Designing a Minibinder Against Sulfite Reductase

A phenylalanine on a loop is the landmark of this site on an alphaproteobacterial sulfite reductase, whose sequence here may be a single domain. A 94-residue minibinder meets the site with two helices. All structures and binding effects come from a computer model, not from measurement.

Target: MRNVITANRLEDGIVVYLGHTGDWTSDLAAARVVDSRHDLEALEKIAAAAVAACHVVGVYAMDVDLSSGKPMPKSVREKIRAAHRQTFKDLTEIEIR

Starting binder: MSKLEKQKILVAKAIEERIKDYVFIKGEIKKAIEEGKNEKLYILYYMLEIVLEAIKNFIEVLRKLGDKELVSHYSNILKRMRRFEKNVFKKLNQ

Here is the predicted structure of the unmutated complex.
């Protein structure tokens, strides 16, 4: 089991991931990856505090693949979401692999 | 302006930006259907679903903040957008 915490940032609505220092980053490669329920629960507490502070919405744990050395999404949906669509006008040129 | 009112304005602005994303994606979907570009349509469908889920999450923040008027307004818009999404999904599964 490999998980990261993801959400949408309230300020601008973009997709973010919980980083190593408790900050929210748009770069999945910089996200904190956990491999136990205990560590996941610790991240979920941090995320719940961010929800209560109105920094993020829609928090959930996302499975990741570490075989490349960096956290990668496992599903097509999460691959598209991780592509950081600040402007969807550029999305028409993104390839799904 | 109160903290509560500032939060409501921020959330509504985020929803309006996602509605602009929806309008763009809908146009791209219609073009992809017309041009028979099924692989592009598949990607566009997931972009659509992701945007609508984000809108849903922002509406839930408005609900927690107690703004029934904005919740009703955006929920009605989301309902219509979800109908379009379901129609696109059906086309993908034909």
């Amino acid at each position: 089991m490999r998980n990261v915490i993801t959400a949408n940032r309230l300020e601008d609505g973009i997709v973010v991931y919980l980083g190593h220092t408790g900050d929210w980053t748009s770069d999945l490669a910089a996200a904190r990856v956990v491999d136990s329920r205990h560590d996941l629960e610790a991240l979920e507490k941090i995320a719940a505090a961010a929800v209560a502070a109105c920094h993020v919405v829609g928090v959930y744990a996302m499975d990741v693949d570490l075989s490349s050395g960096k956290p990668m999404p496992k599903s097509v949906r999460e691959k598209i979401r991780a592509a950081h669509r600040q402007t969807f006008k550029d999305l028409t040129e993104i390839e799904i692999r | 302006m109160s903290k509560l009112e500032k939060q409501k304005i921020l959330v509504a602005k985020a929803i309006e930006e996602r509605i602009k994303d929806y309008v763009f994606i809908k146009g791209e979907i219609k073009k992809a259907i017309e041009e028979g570009k099924n692989e592009k349509l598949y990607i566009l469908y997931y972009m659509l679903e992701i945007v609508l889920e984000a809108i849903k999450n922002f509406i839930e923040v408005l609900r927690k903040l107690g703004d029934k008027e904005l919740v009703s307004h955006y929920s009605n818009i989301l309902k219509r957008m979800r109908r379009f999404e379901k129609n696109v999904f059906k086309k993908l599964n034909q």

Each candidate makes swaps in the parent, the best binder so far.

Problem: Binder Phe24 touches target Phe88 and Lys89, and binder Ile50 touches target Arg77, Ile80 and Arg81. True or false: Phe24Met/Ile50Ser costs some binding.

Solution: True, predicted binding falls sharply. The binder can no longer be placed reliably. Lost hydrophobic packing is plausible, but neither swap can be blamed alone.

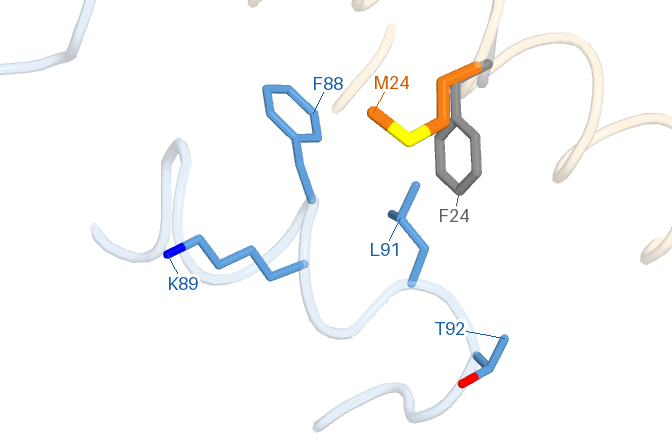
Phe24Met near target Phe88, Lys89 and Leu91, with the old side chain gray, the new one orange and target residues blue. Dashes in these pictures mark polar contacts in a single prediction; the text counts only contacts that most of the models share.

Problem: Binder Glu49 forms a salt bridge with target Arg77. May I ask whether Glu49Val is bad news for binding?

Solution: Yes, very bad news in the model. Valine finds no lasting partner, and contacts with target Val76, Phe88 and Gly58 drop away elsewhere. Binder Glu53 takes over the bridge, apparently without compensating.

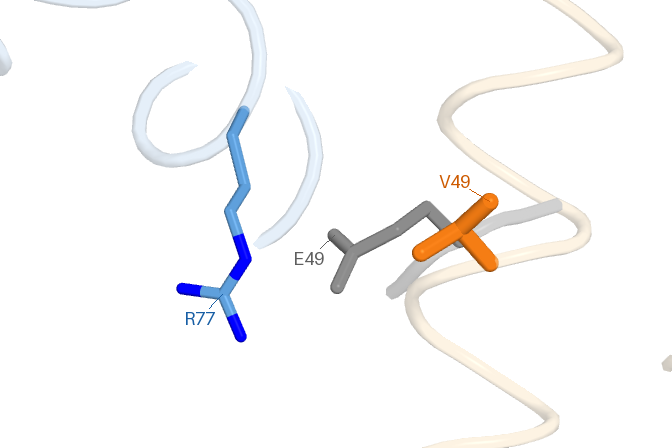
Glu49Val beside target Arg77.

Problem: Binder Tyr42 rests on target Val76, and binder Met47 on target Phe88 and Leu91. Suppose we swap in Tyr42Trp/Met47Phe. Is that an upgrade?

Solution: No, a predicted downgrade. The new phenylalanine adds target Ile80, but the tryptophan holds nothing steadily, and binder Val51 leaves target Phe88. The extra bulk may disturb the seating of helix 2.

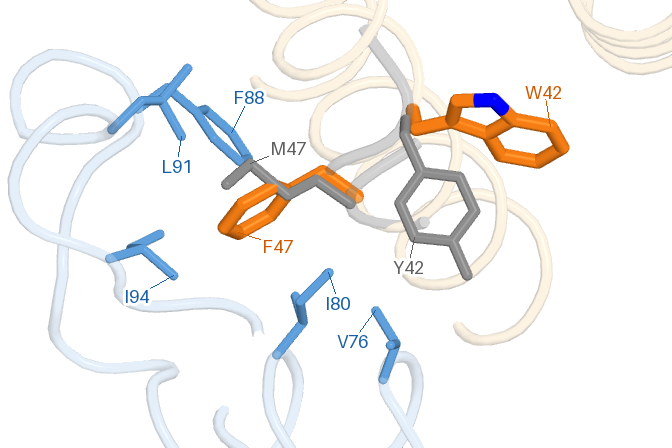
Tyr42Trp/Met47Phe with target Val76, Ile80, Phe88 and Leu91.

Problem: Binder Ile25, on helix 1, leans on target Phe88. What is the binding verdict on Ile25Met?

Solution: Unfavorable: weaker predicted binding. Methionine loses the ring, although binder Met47 gains target Ile94. A stiffer, branched side chain probably fits better.

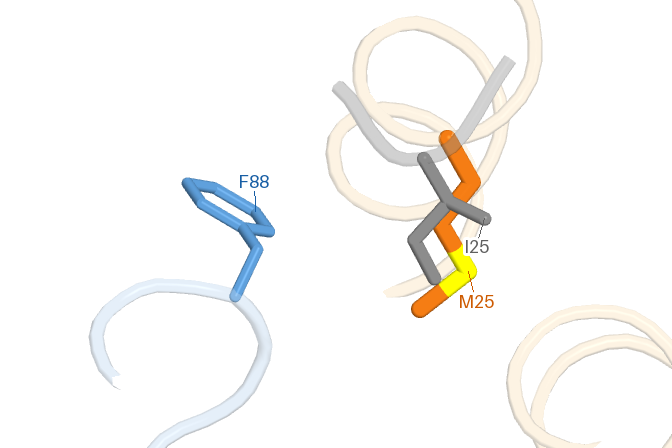
Ile25Met beside target Phe88.

Problem: The binder's Leu10 lies against the target's Leu10 and Glu11. Might Leu10Val make a weaker binder?

Solution: Not weaker, just about equivalent in the prediction. Valine only grazes those residues, and binder Gln7 leaves target Cys54, so these contacts may contribute little. The parent stays.

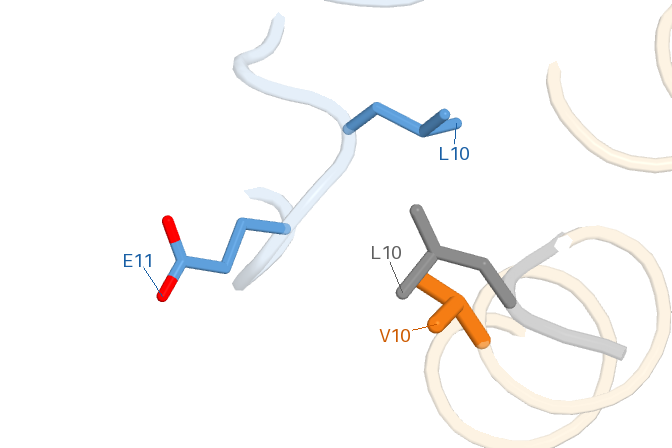
Leu10Val with target Leu10 and Glu11.

Problem: Return to the bridge between binder Glu49 and target Arg77. Would you tell me whether Glu49Ser binds more tightly or more loosely than the parent?

Solution: More loosely, by prediction. Serine hydrogen-bonds to the arginine, and binder Glu53 again bridges to it. Keeping a polar link may explain why serine costs less than valine.

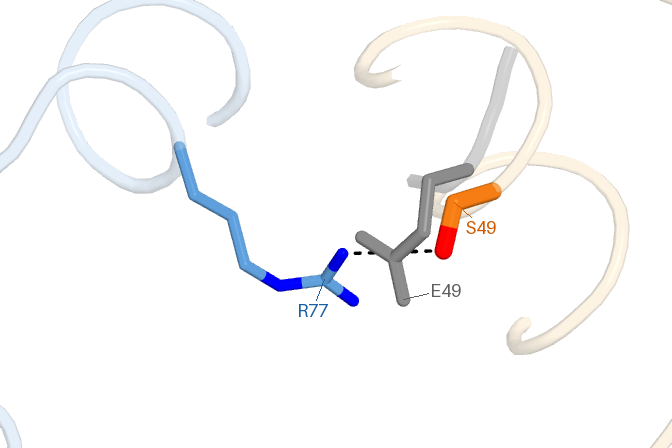
Glu49Ser beside target Arg77.

Problem: Binder Gln7, on helix 1, touches target Cys54. True or false: Gln7Ile costs some binding.

Solution: False; it gains predicted binding and becomes the parent. Isoleucine meets the same loop cysteine, whose fairly nonpolar side chain probably prefers hydrocarbon to an amide.

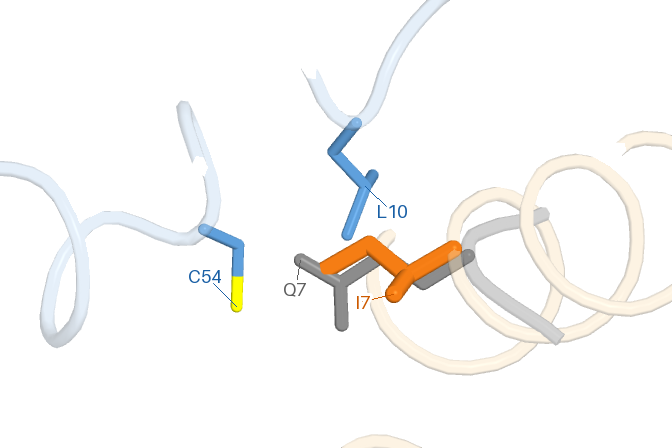
Gln7Ile with target Leu10 and Cys54.

Problem: Binder Leu10 now touches just target Leu10, while binder Glu49 lies along target Arg77 and pairs with its charge. Is Leu10Ile/Glu49Trp bad news?

Solution: Yes, predicted binding is far weaker, and no dependable bound arrangement emerges. Losing the glutamate is the natural suspect, given the earlier swaps there, but isoleucine may contribute.

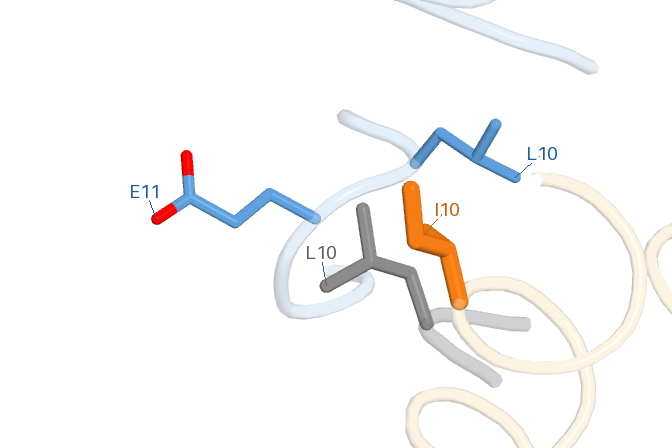
Leu10Ile with target Leu10 and Glu11.

Problem: Binder Asn57 sits against target Val57 and Gly58. Suppose we make Asn57Thr. Would that be an upgrade?

Solution: No, a computed downgrade. Threonine keeps both neighbors, so local contacts do not explain it. Elsewhere, binder Leu10 parts from target Leu10.

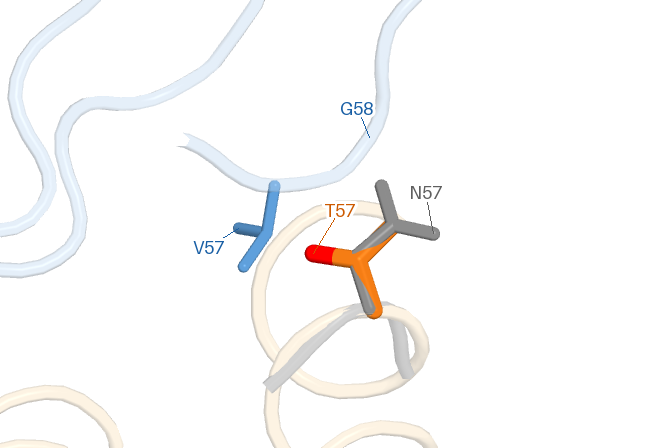
Asn57Thr with target Val57 and Gly58.

Problem: Binder Ala54, on helix 2, scarcely reaches target Asn8. What is the verdict on Ala54Leu?

Solution: Favorable: stronger predicted binding, and the swap is carried forward. Leucine settles against that strand asparagine, probably filling spare room. The gain comes even though binder Phe58 loses target Gly13 and binder Val61 loses target Val57.

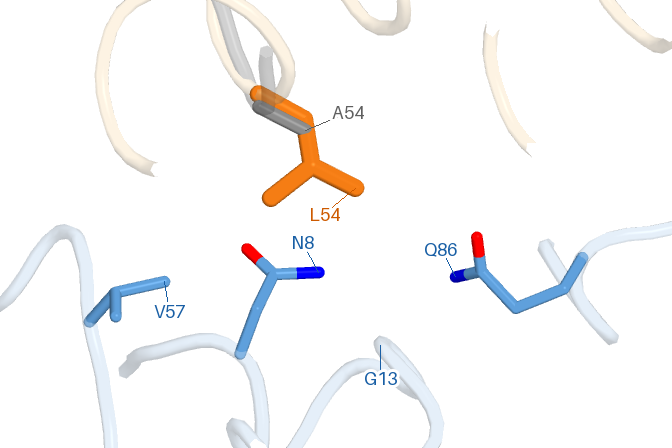
Ala54Leu with target Asn8, Gly13, Val57 and Gln86.

Problem: In this parent, binder Leu10 touches target Leu10 and Glu11, and binder Phe24 has no consistent partner. Might Leu10Phe/Phe24Lys make a weaker binder?

Solution: Yes, a weaker one in the model. Lysine reaches target Phe88, but the new phenylalanine fails to settle on the target. Its ring may fit poorly, though the two effects cannot be separated.

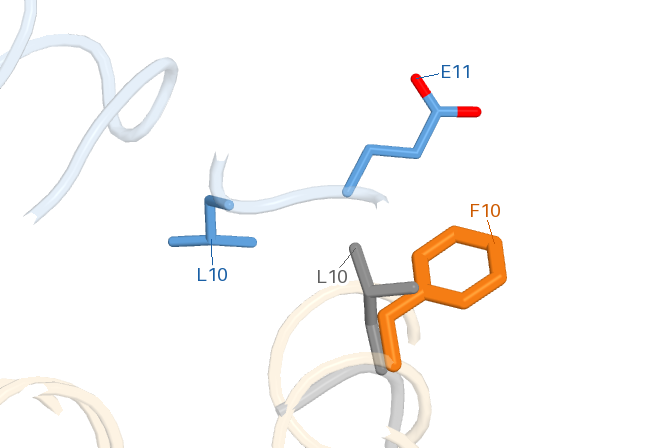
Leu10Phe with target Leu10 and Glu11.

Problem: Binder Tyr46 covers the target's helical Val76, Arg77 and Ile80. Does Tyr46Phe bind more tightly or more loosely than the parent?

Solution: Neither; it is expected to bind about as well, and the parent stays. Phenylalanine keeps those contacts, suggesting that the ring does the work. Binder Val61 also picks up target Leu10.

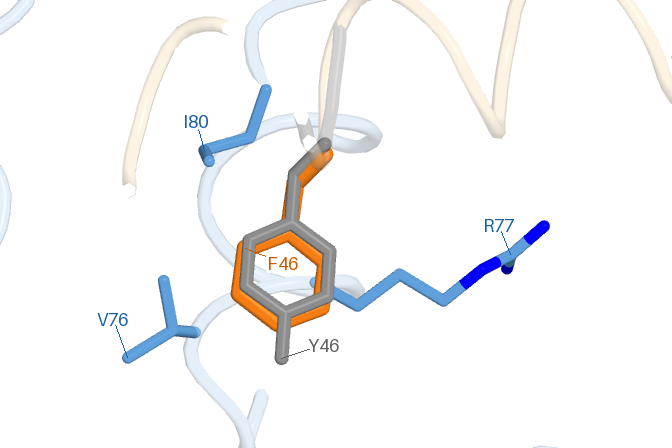
Tyr46Phe with target Val76, Arg77 and Ile80.

Problem: Binder Ala14 only brushes target Leu10, while binder Phe58 presses on target Leu10 and Val57. True or false: Ala14Gln/Phe58Tyr costs some binding.

Solution: False; predicted binding improves, and both swaps enter the parent. Glutamine lies against target Glu11 and Asp12, hydrogen-bonding to the former's backbone. Tyrosine keeps the ring's packing and adds hydrogen bonds to the backbone of target Arg9, Leu10 and Gly13. Satisfying this stretch of backbone probably helps, but the credit belongs to the pair.

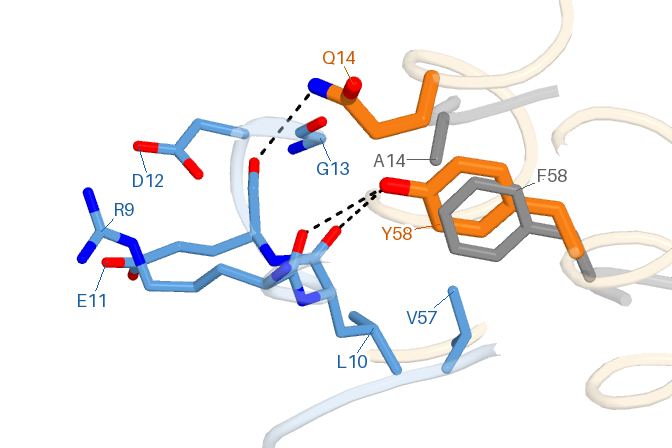
Ala14Gln/Phe58Tyr with target Arg9 through Gly13 and Val57.

Problem: Binder Phe24 now contacts target Phe88, Lys89 and Leu91. May I ask whether Phe24Val is bad news?

Solution: No, the prediction is neither good nor bad, and phenylalanine stays. Valine keeps only target Leu91, and binder Val51 loses target Phe88. The large ring seems dispensable here.

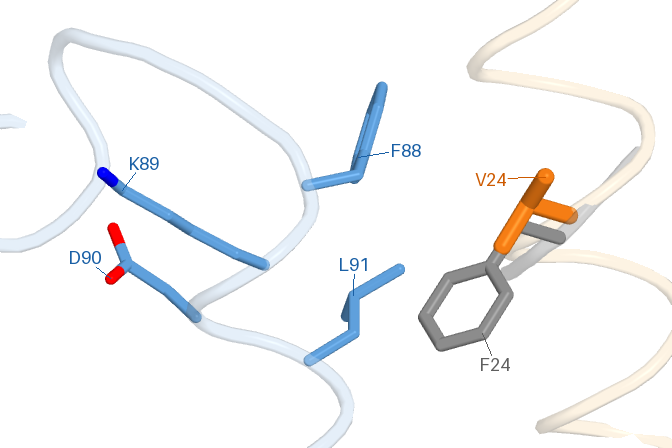
Phe24Val with target Phe88, Lys89 and Leu91.

Problem: Binder Tyr46 rests on target Val76, Arg77 and Ile80, while binder Glu53 hardly meets that arginine. Suppose we swap in Tyr46Phe/Glu53Asp. Is that an upgrade?

Solution: No, more of a wash in the model, so neither is kept. The ring's contacts persist, and aspartate forms a salt bridge with target Arg77. Perhaps that adds little because binder Glu49 already pairs with the charge.

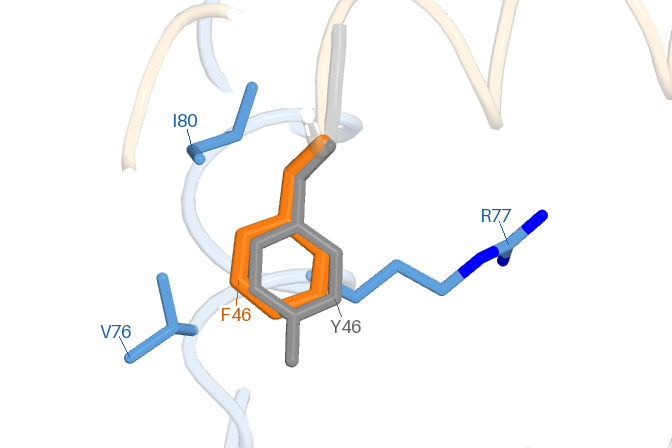
Tyr46Phe near target Val76, Arg77 and Ile80.

Problem: Binder Tyr46 still meets target Val76, Arg77 and Ile80. Would you say Tyr46Phe alone binds more tightly or more loosely than this parent?

Solution: Neither; computed binding is about the same, and tyrosine remains. The contacts are unchanged, again suggesting that the hydroxyl is optional.

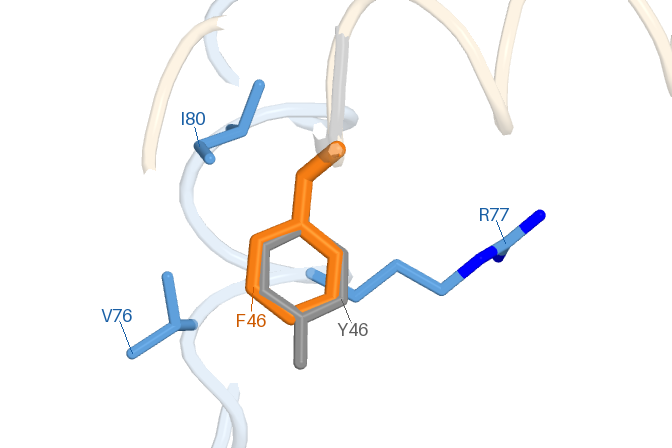
Tyr46Phe beside target Val76, Arg77 and Ile80.

The best design overall carries Gln7Ile/Ala14Gln/Ala54Leu/Phe58Tyr. It is predicted to bind far better than the start, and its interface is modelled with confidence.

Final binder: MSKLEKIKILVAKQIEERIKDYVFIKGEIKKAIEEGKNEKLYILYYMLEIVLELIKNYIEVLRKLGDKELVSHYSNILKRMRRFEKNVFKKLNQ

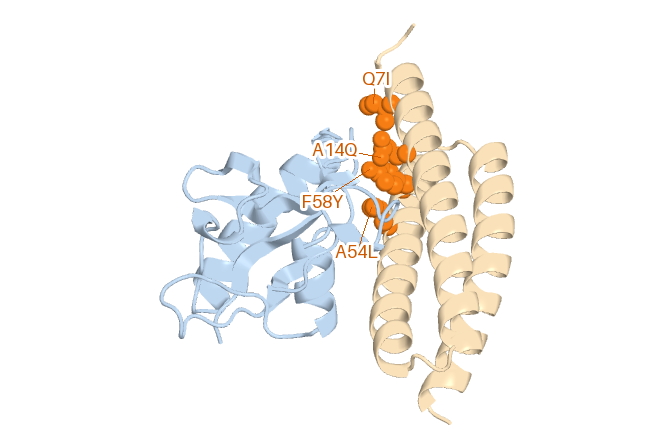
The final complex, with the target pale blue, the binder pale orange and side chains that differ from the start as orange spheres.

What, then, does this target want? The predictions favor hydrophobic side chains at binder positions 7 and 54, against target Cys54 and Asn8. They also favor binder Gln14 and Tyr58 together, offering hydrogen bonds to the target backbone from Arg9 to Gly13. At the target's helix, they favor binder Glu49 opposite target Arg77, with either tyrosine or phenylalanine at binder position 46.

The predictions also support keeping binder Ile25 on target Phe88 and binder Asn57 by target Gly58. Binder Tyr42, Met47 and Ile50 look worth keeping too, though that evidence comes only from paired swaps. Valine is tolerated at binder positions 10 and 24. The things to avoid are removing the charge at binder position 49 and assuming that a bigger ring or an extra salt bridge must improve predicted binding.